Refining a nanobody against the toxin RelG

The target is RelG, the toxin of a bacterial toxin-antitoxin pair. The nanobody meets it on a largely helical surface and an adjoining strand, where hydrophobic and charged side chains lie close together.

Target sequence: MGYKVTWHETAVEDLRRLDEAGAREFVDKVDDHLSEDPLALGKPLKGIFRGLFRYRCGDYRVIYSIDRQEERLVVLTVGHGKEVYRKPG

Starting nanobody: QVQLVQSGGGLVQAGGSLRLSCAASVRLSDLLYIGWYRQAPGKQRELVADILSFGLPLYADSGKGRFTISRDNAKNTVYLQMNRLKPEDTAVYYCHAKTRGGGGIEAWGQGTQVTVSS

The predicted pose of the binder on its target:
């Protein structure tokens, strides 16, 4: 039993922008794989993002936090590798 | 093991509506997603709609704007409301779910026929 995955509202909004197959594949990967070892599979971020982690799944990346005490993984953002020029605001 | 028991379906005239139900033998919170596929004669099974564990519905283009997926967590049941049905919606509809966690178990319902006459 790995970490329990929780999706912050910002990540849910990011997922709304993916097509159905992409969103489902990504959710599968986070739940099946990342949740089992999020400390080892993710890369810790530095600077003002200290305490957060990044994980890459194909062309997608996710930013998440970990609560070790509660064994929870909170997905904060989901992005596509090429969406820098497509991302609103 | 996850068991999915479907109900609903039947014959309806074009423009009509049907609601499909799928009751799960486990709490819906234990599922990563649950939703509906359909298979018309001579075609491959295709996704119609899913609802993810955190409540986000996903819709395939074929039913977008006409179909609504919803759930009742107290009854461990998911519903597919199909409005403005067309003859091309004629198919066997299958409930499908996957459990949460690595090595998740997939389950399929028994199928229900939806027939839309012109």

All structures and effects on binding described here are computed, and none is measured in a laboratory. Residues are numbered sequentially along each chain, without an antibody numbering scheme. Each trial makes its substitutions in the nanobody's baseline, the best design so far, and is compared with it.

The first trial is Y33->Q in CDR1, where the tyrosine hydrogen bonds to and packs against the target's R24 and D28. Predicted affinity turns out lower, and the baseline stands. The variant has no reliable placement on the target. Glutamine can still form hydrogen bonds, but it may lack the reach to replace the tyrosine.

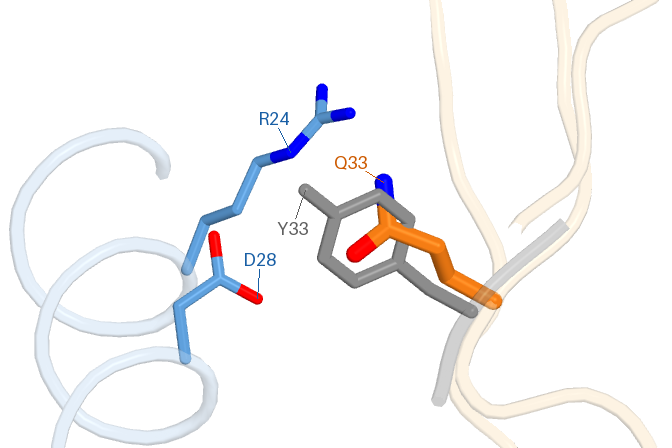
Y33->Q beside the target's R24 and D28, with the old side chain gray, the new one orange and target residues blue. Throughout, dashed lines are the polar contacts of just the one model drawn; a bond that most other predictions lack is treated as absent in the text.

Next is L58->H in CDR2, replacing a leucine that rests against the target's E20 and A23. This variant is one to drop, as it is predicted to bind worse. Its binding geometry is uncertain, but a polar ring plausibly fits less well against alanine and the carbon stem of glutamate.

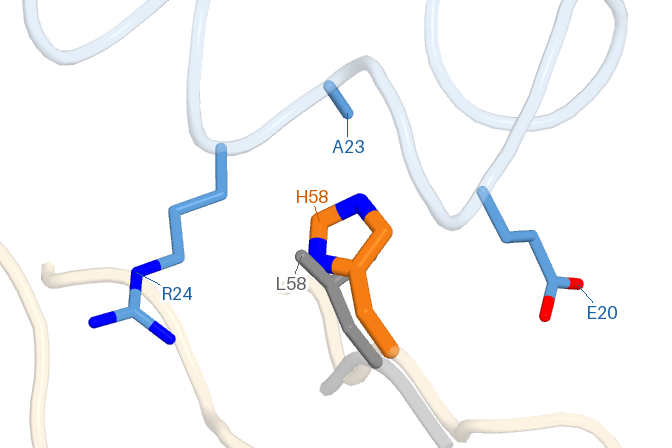
L58->H with the target's E20, A23 and R24.

G101->F alters a CDR3 glycine whose backbone hydrogen bonds to the target's D31. The result is a weaker predicted binder than the baseline, with no well-defined complex. Glycine permits close approaches and unusual backbone angles, and a bulky ring could obstruct either.

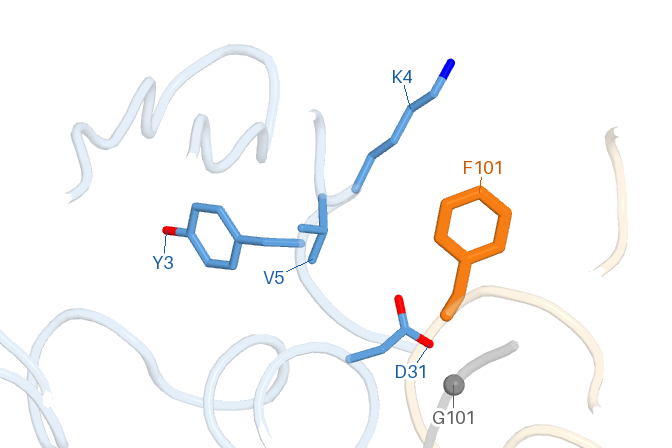
G101->F with the target's Y3, K4, V5 and D31.

L58->P returns to the leucine lying on the target's E20 and A23. Computed affinity declines, and the model cannot settle on a binding mode. Proline is shorter and constrains the backbone. Together with the histidine result, this suggests that leucine's shape and nonpolar surface suit the spot.

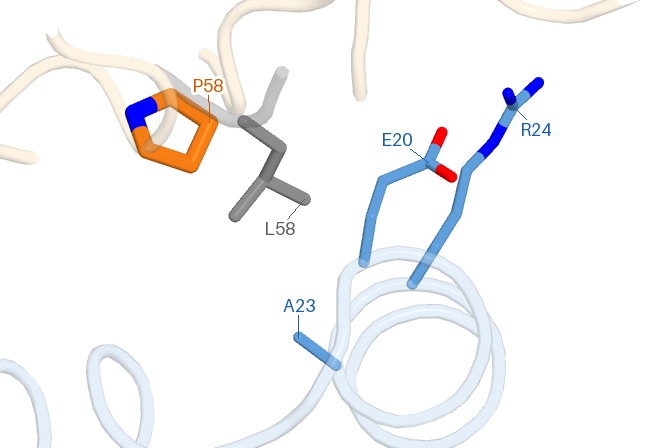
L58->P laid onto the baseline's pose, near the target's E20, A23 and R24.

L52->H changes a CDR2 leucine that only grazes the target's V27. Affinity is predicted to be lower, and the docking becomes uncertain. So light a contact hardly explains the loss, though the leucine may also support its own loop.

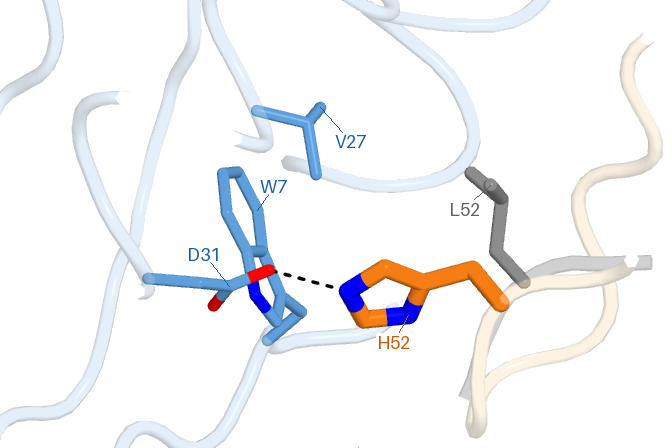
L52->H with the target's W7, V27 and D31.

L28->I concerns a CDR1 residue with no persistent target contact. The prediction is roughly no gain and no loss, so the baseline stays. Isoleucine also stays off the target, and although the nanobody's F54 loses its packing on the target's V27, this conservative swap seems tolerated.

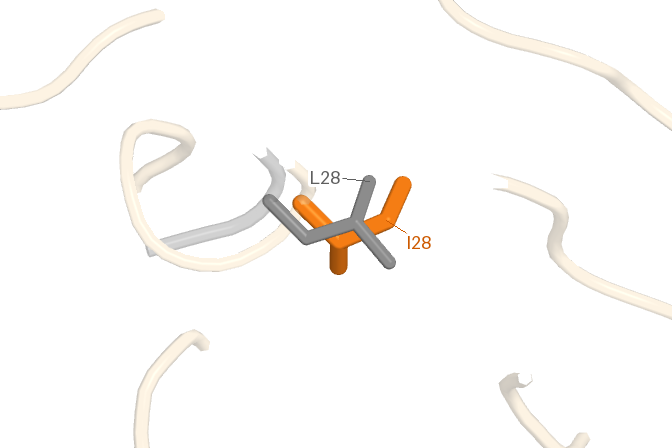
L28->I, with no target residue near enough to draw.

K98->M + G103->Q changes CDR3 in two places. The lysine forms salt bridges with the target's D28 and D32, while the glycine just brushes D32. The variant is a weaker predicted binder and has no dependable pose. Removing a positive charge from beside the aspartates is a likely cause, but this trial cannot separate the substitutions.

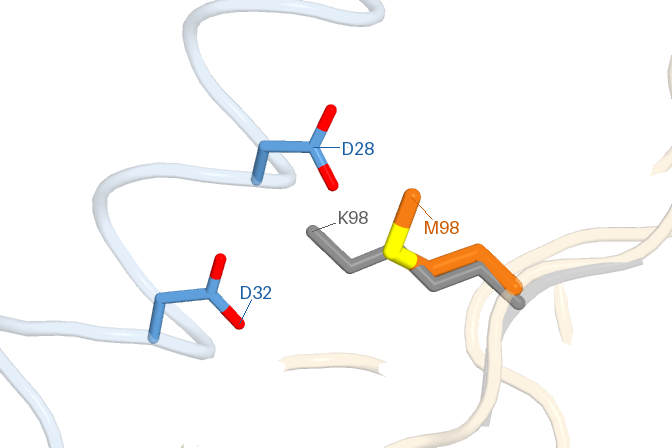
K98->M laid onto the baseline's pose, beside the target's D28 and D32.

S53->N replaces a CDR2 serine that makes no lasting contact with the target. Computed affinity shows no real departure from the baseline, which is retained. Asparagine, another small polar residue, finds no steady partner either.

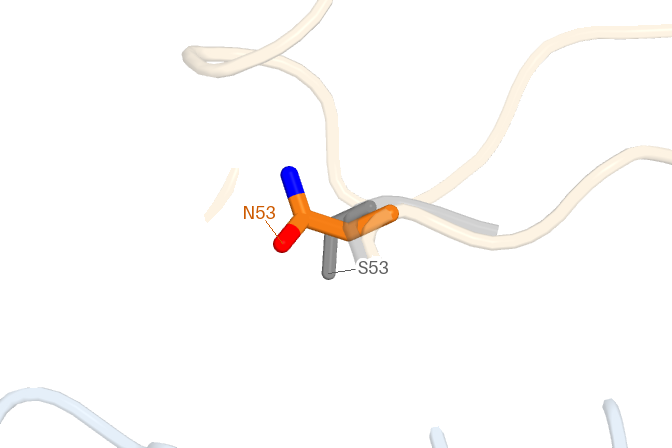
S53->N, with no target residue close enough to show.

Y33->R + G103->R replaces the tyrosine on the target's R24 and D28 and the glycine at the edge of its D32. Predicted affinity turns out higher, and both substitutions enter the baseline. R33 forms a salt bridge with D28, despite sitting near the like-charged R24, and the nanobody's framework L47 now packs on R24. R103 has no steady contact. Added positive charge may suit this acidic stretch of helix, although neither arginine can be credited alone.

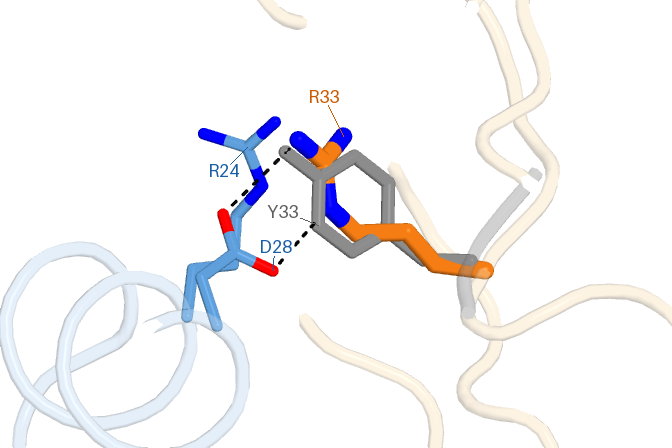
Y33->R with the target's R24 and D28.

S53->F revisits the serine that has no stable target contact. This variant is a keeper, predicted to bind better, and becomes the baseline. F53 packs on the target's W7, L15 and V27, and the pose shifts. The nanobody's F54 leaves W7 and gains a backbone hydrogen bond to R16, while its L52 settles against A23 and R24. Its L47 and L56 lose contact with E20 and L15, respectively. The large ring probably buries a hydrophobic patch that serine and asparagine cannot cover.

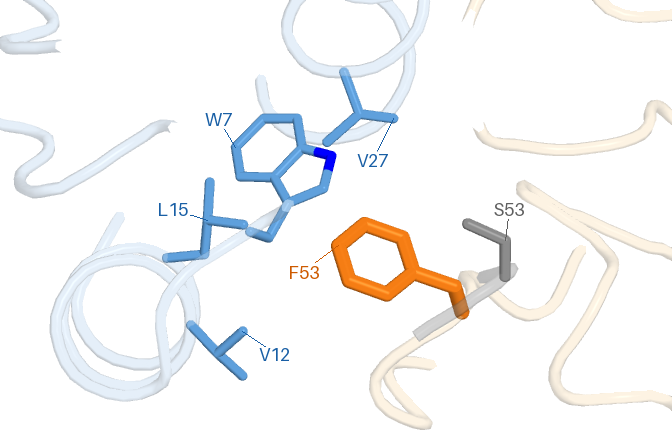
S53->F with the target's W7, V12, L15 and V27.

F54->Y adds a hydroxyl to the neighboring ring, which packs on the target's V12, L15 and R16 and has that backbone hydrogen bond to R16. The variant is a weaker predicted binder and is set aside. Tyrosine keeps these contacts, but the nanobody's L47 and D50 stop packing on the target's R24, and its G101 loses a backbone hydrogen bond with V5. The cost may lie in these more distant changes.

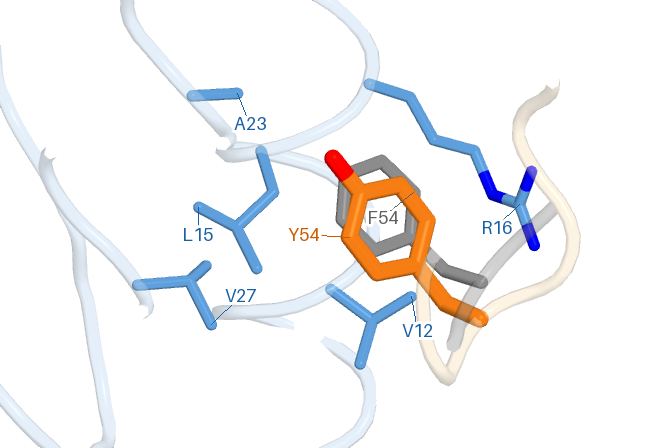
F54->Y with the target's V12, L15, R16, A23 and V27.

P57->T replaces a CDR2 proline that has no consistent target contact. Computed affinity improves, and T57 is carried forward. Threonine makes no steady contact either, and the nanobody's L56 and L58 lose their packing on the target's E20. The contacts do not explain the gain, though removing proline might let the backbone relax.

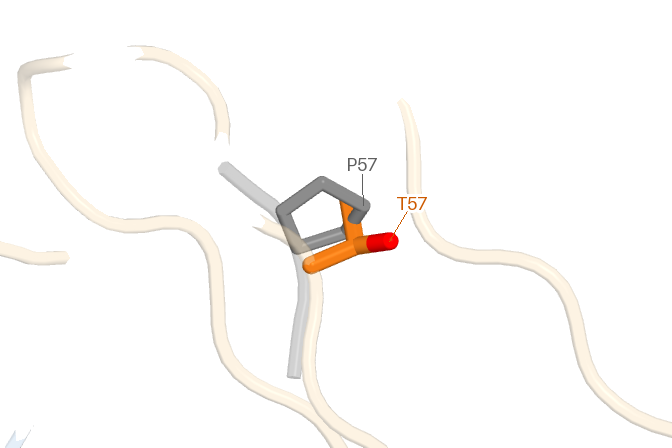
P57->T, with no target residue within drawing range.

K98->R exchanges the lysine bridging the target's D28 and D32 for another positive residue. Predicted affinity turns out far lower, so the lysine stays. Arginine keeps the salt bridge to D28 but not to D32, and the nanobody's L58 loses contact with the target's A21. Charge alone seems insufficient, and lysine's compact tip may fit between the aspartates better than arginine's broad one.

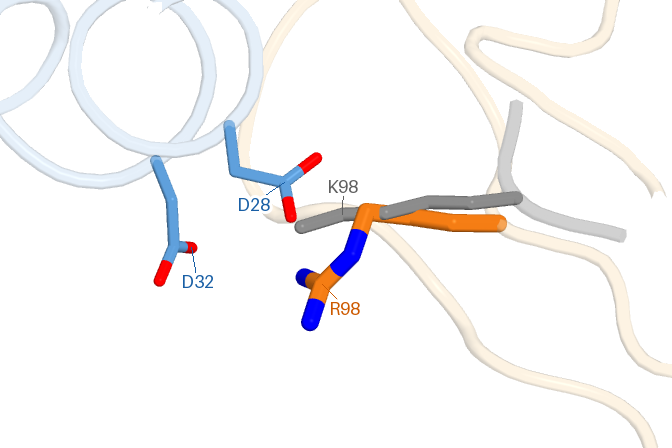
K98->R with the target's D28 and D32.

F54->L + R103->L puts leucine in two places. In this baseline, F54 packs on the target's L15, R16 and A23 and has a backbone hydrogen bond to R16, while R103 pairs backbone to backbone with D31. This variant is dropped, being predicted to bind far worse, and it yields no trustworthy complex. Losing the ring, the charge or both could be responsible.

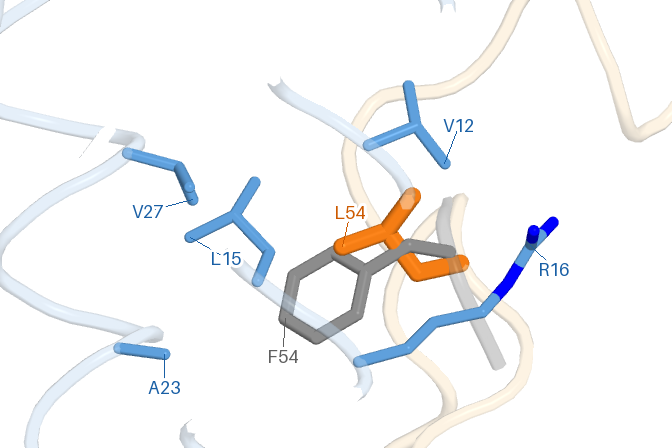
F54->L laid onto the baseline's pose, near the target's V12, L15, R16, A23 and V27.

F54->Y is now tried in the baseline containing T57, where the phenylalanine lies against the target's L15, R16 and A23. The variant is a stronger predicted binder and becomes the baseline. Y54 packs on L15 and R16, without the A23 contact or the backbone hydrogen bond. The nanobody's L56 and L58 regain the target's E20, while L58 leaves A21. Only position 57 distinguishes this trial from the earlier F54->Y, so the tyrosine's value appears to depend on how the surrounding loop sits.

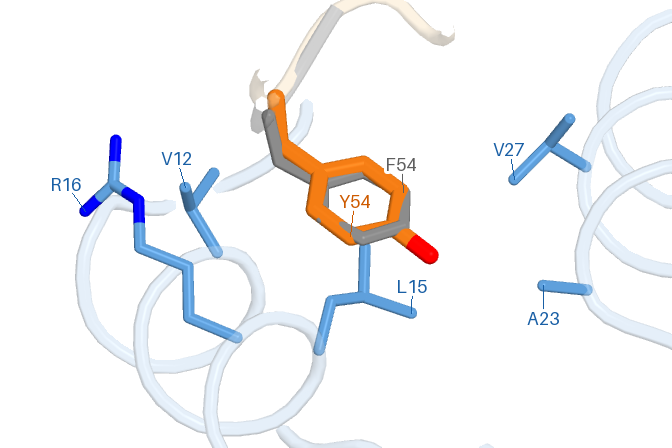
F54->Y in the T57 background, with the target's V12, L15, R16, A23 and V27.

K98->L substitutes the lysine that pairs with the target's D28 and D32. Computed affinity declines sharply, and the baseline is kept. No convincing binding mode emerges. Leucine cannot form salt bridges and would probably leave the aspartates without a partner they need.

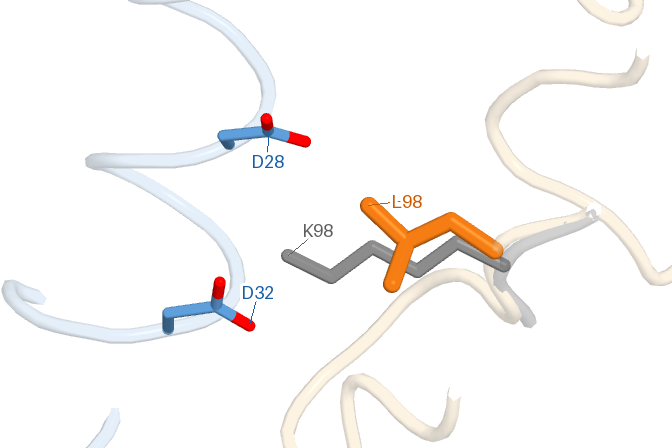
K98->L laid onto the baseline's pose, beside the target's D28 and D32.

The best design overall carries Y33->R + S53->F + F54->Y + P57->T + G103->R. It is predicted to bind far better than the starting nanobody, and its interface is modelled with confidence.

Final nanobody: QVQLVQSGGGLVQAGGSLRLSCAASVRLSDLLRIGWYRQAPGKQRELVADILFYGLTLYADSGKGRFTISRDNAKNTVYLQMNRLKPEDTAVYYCHAKTRGGRGIEAWGQGTQVTVSS

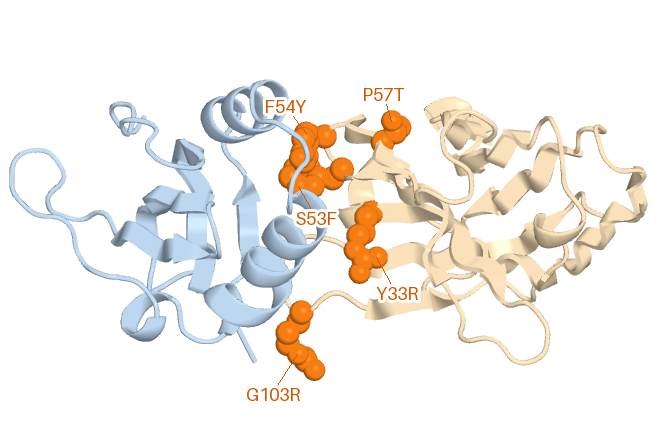
The final complex, with the target pale blue, the nanobody pale orange and the side chains that differ from the start as orange spheres.

Against RelG, the predictions favor a binder that covers the hydrophobic patch and complements the acidic one. The target's W7, L15 and V27 suit a large nonpolar ring at nanobody position 53. An aromatic residue at 54 covers the target's L15 and R16, with tyrosine preferred only once threonine replaces proline at 57. Leucines at 52 and 58 lie along the target's E20, A23 and R24, and R24 is also held by the framework's Y37 and L47 and by a salt bridge from CDR2's D50.

On the acidic side, the predictions favor lysine specifically at 98, bridging the target's D28 and D32. Arginines at 33 and 103 are favored as a pair, the former reaching D28 and the latter ending up against the target's M1. Glycine at 101 lets the backbone hydrogen bond to the target's V5 and D31. The changes to avoid are replacing the lysine at 98, even with arginine, a bulky ring at 101, glutamine at 33, histidine at 52 or 58, proline at 58, and leucines at 54 and 103 together.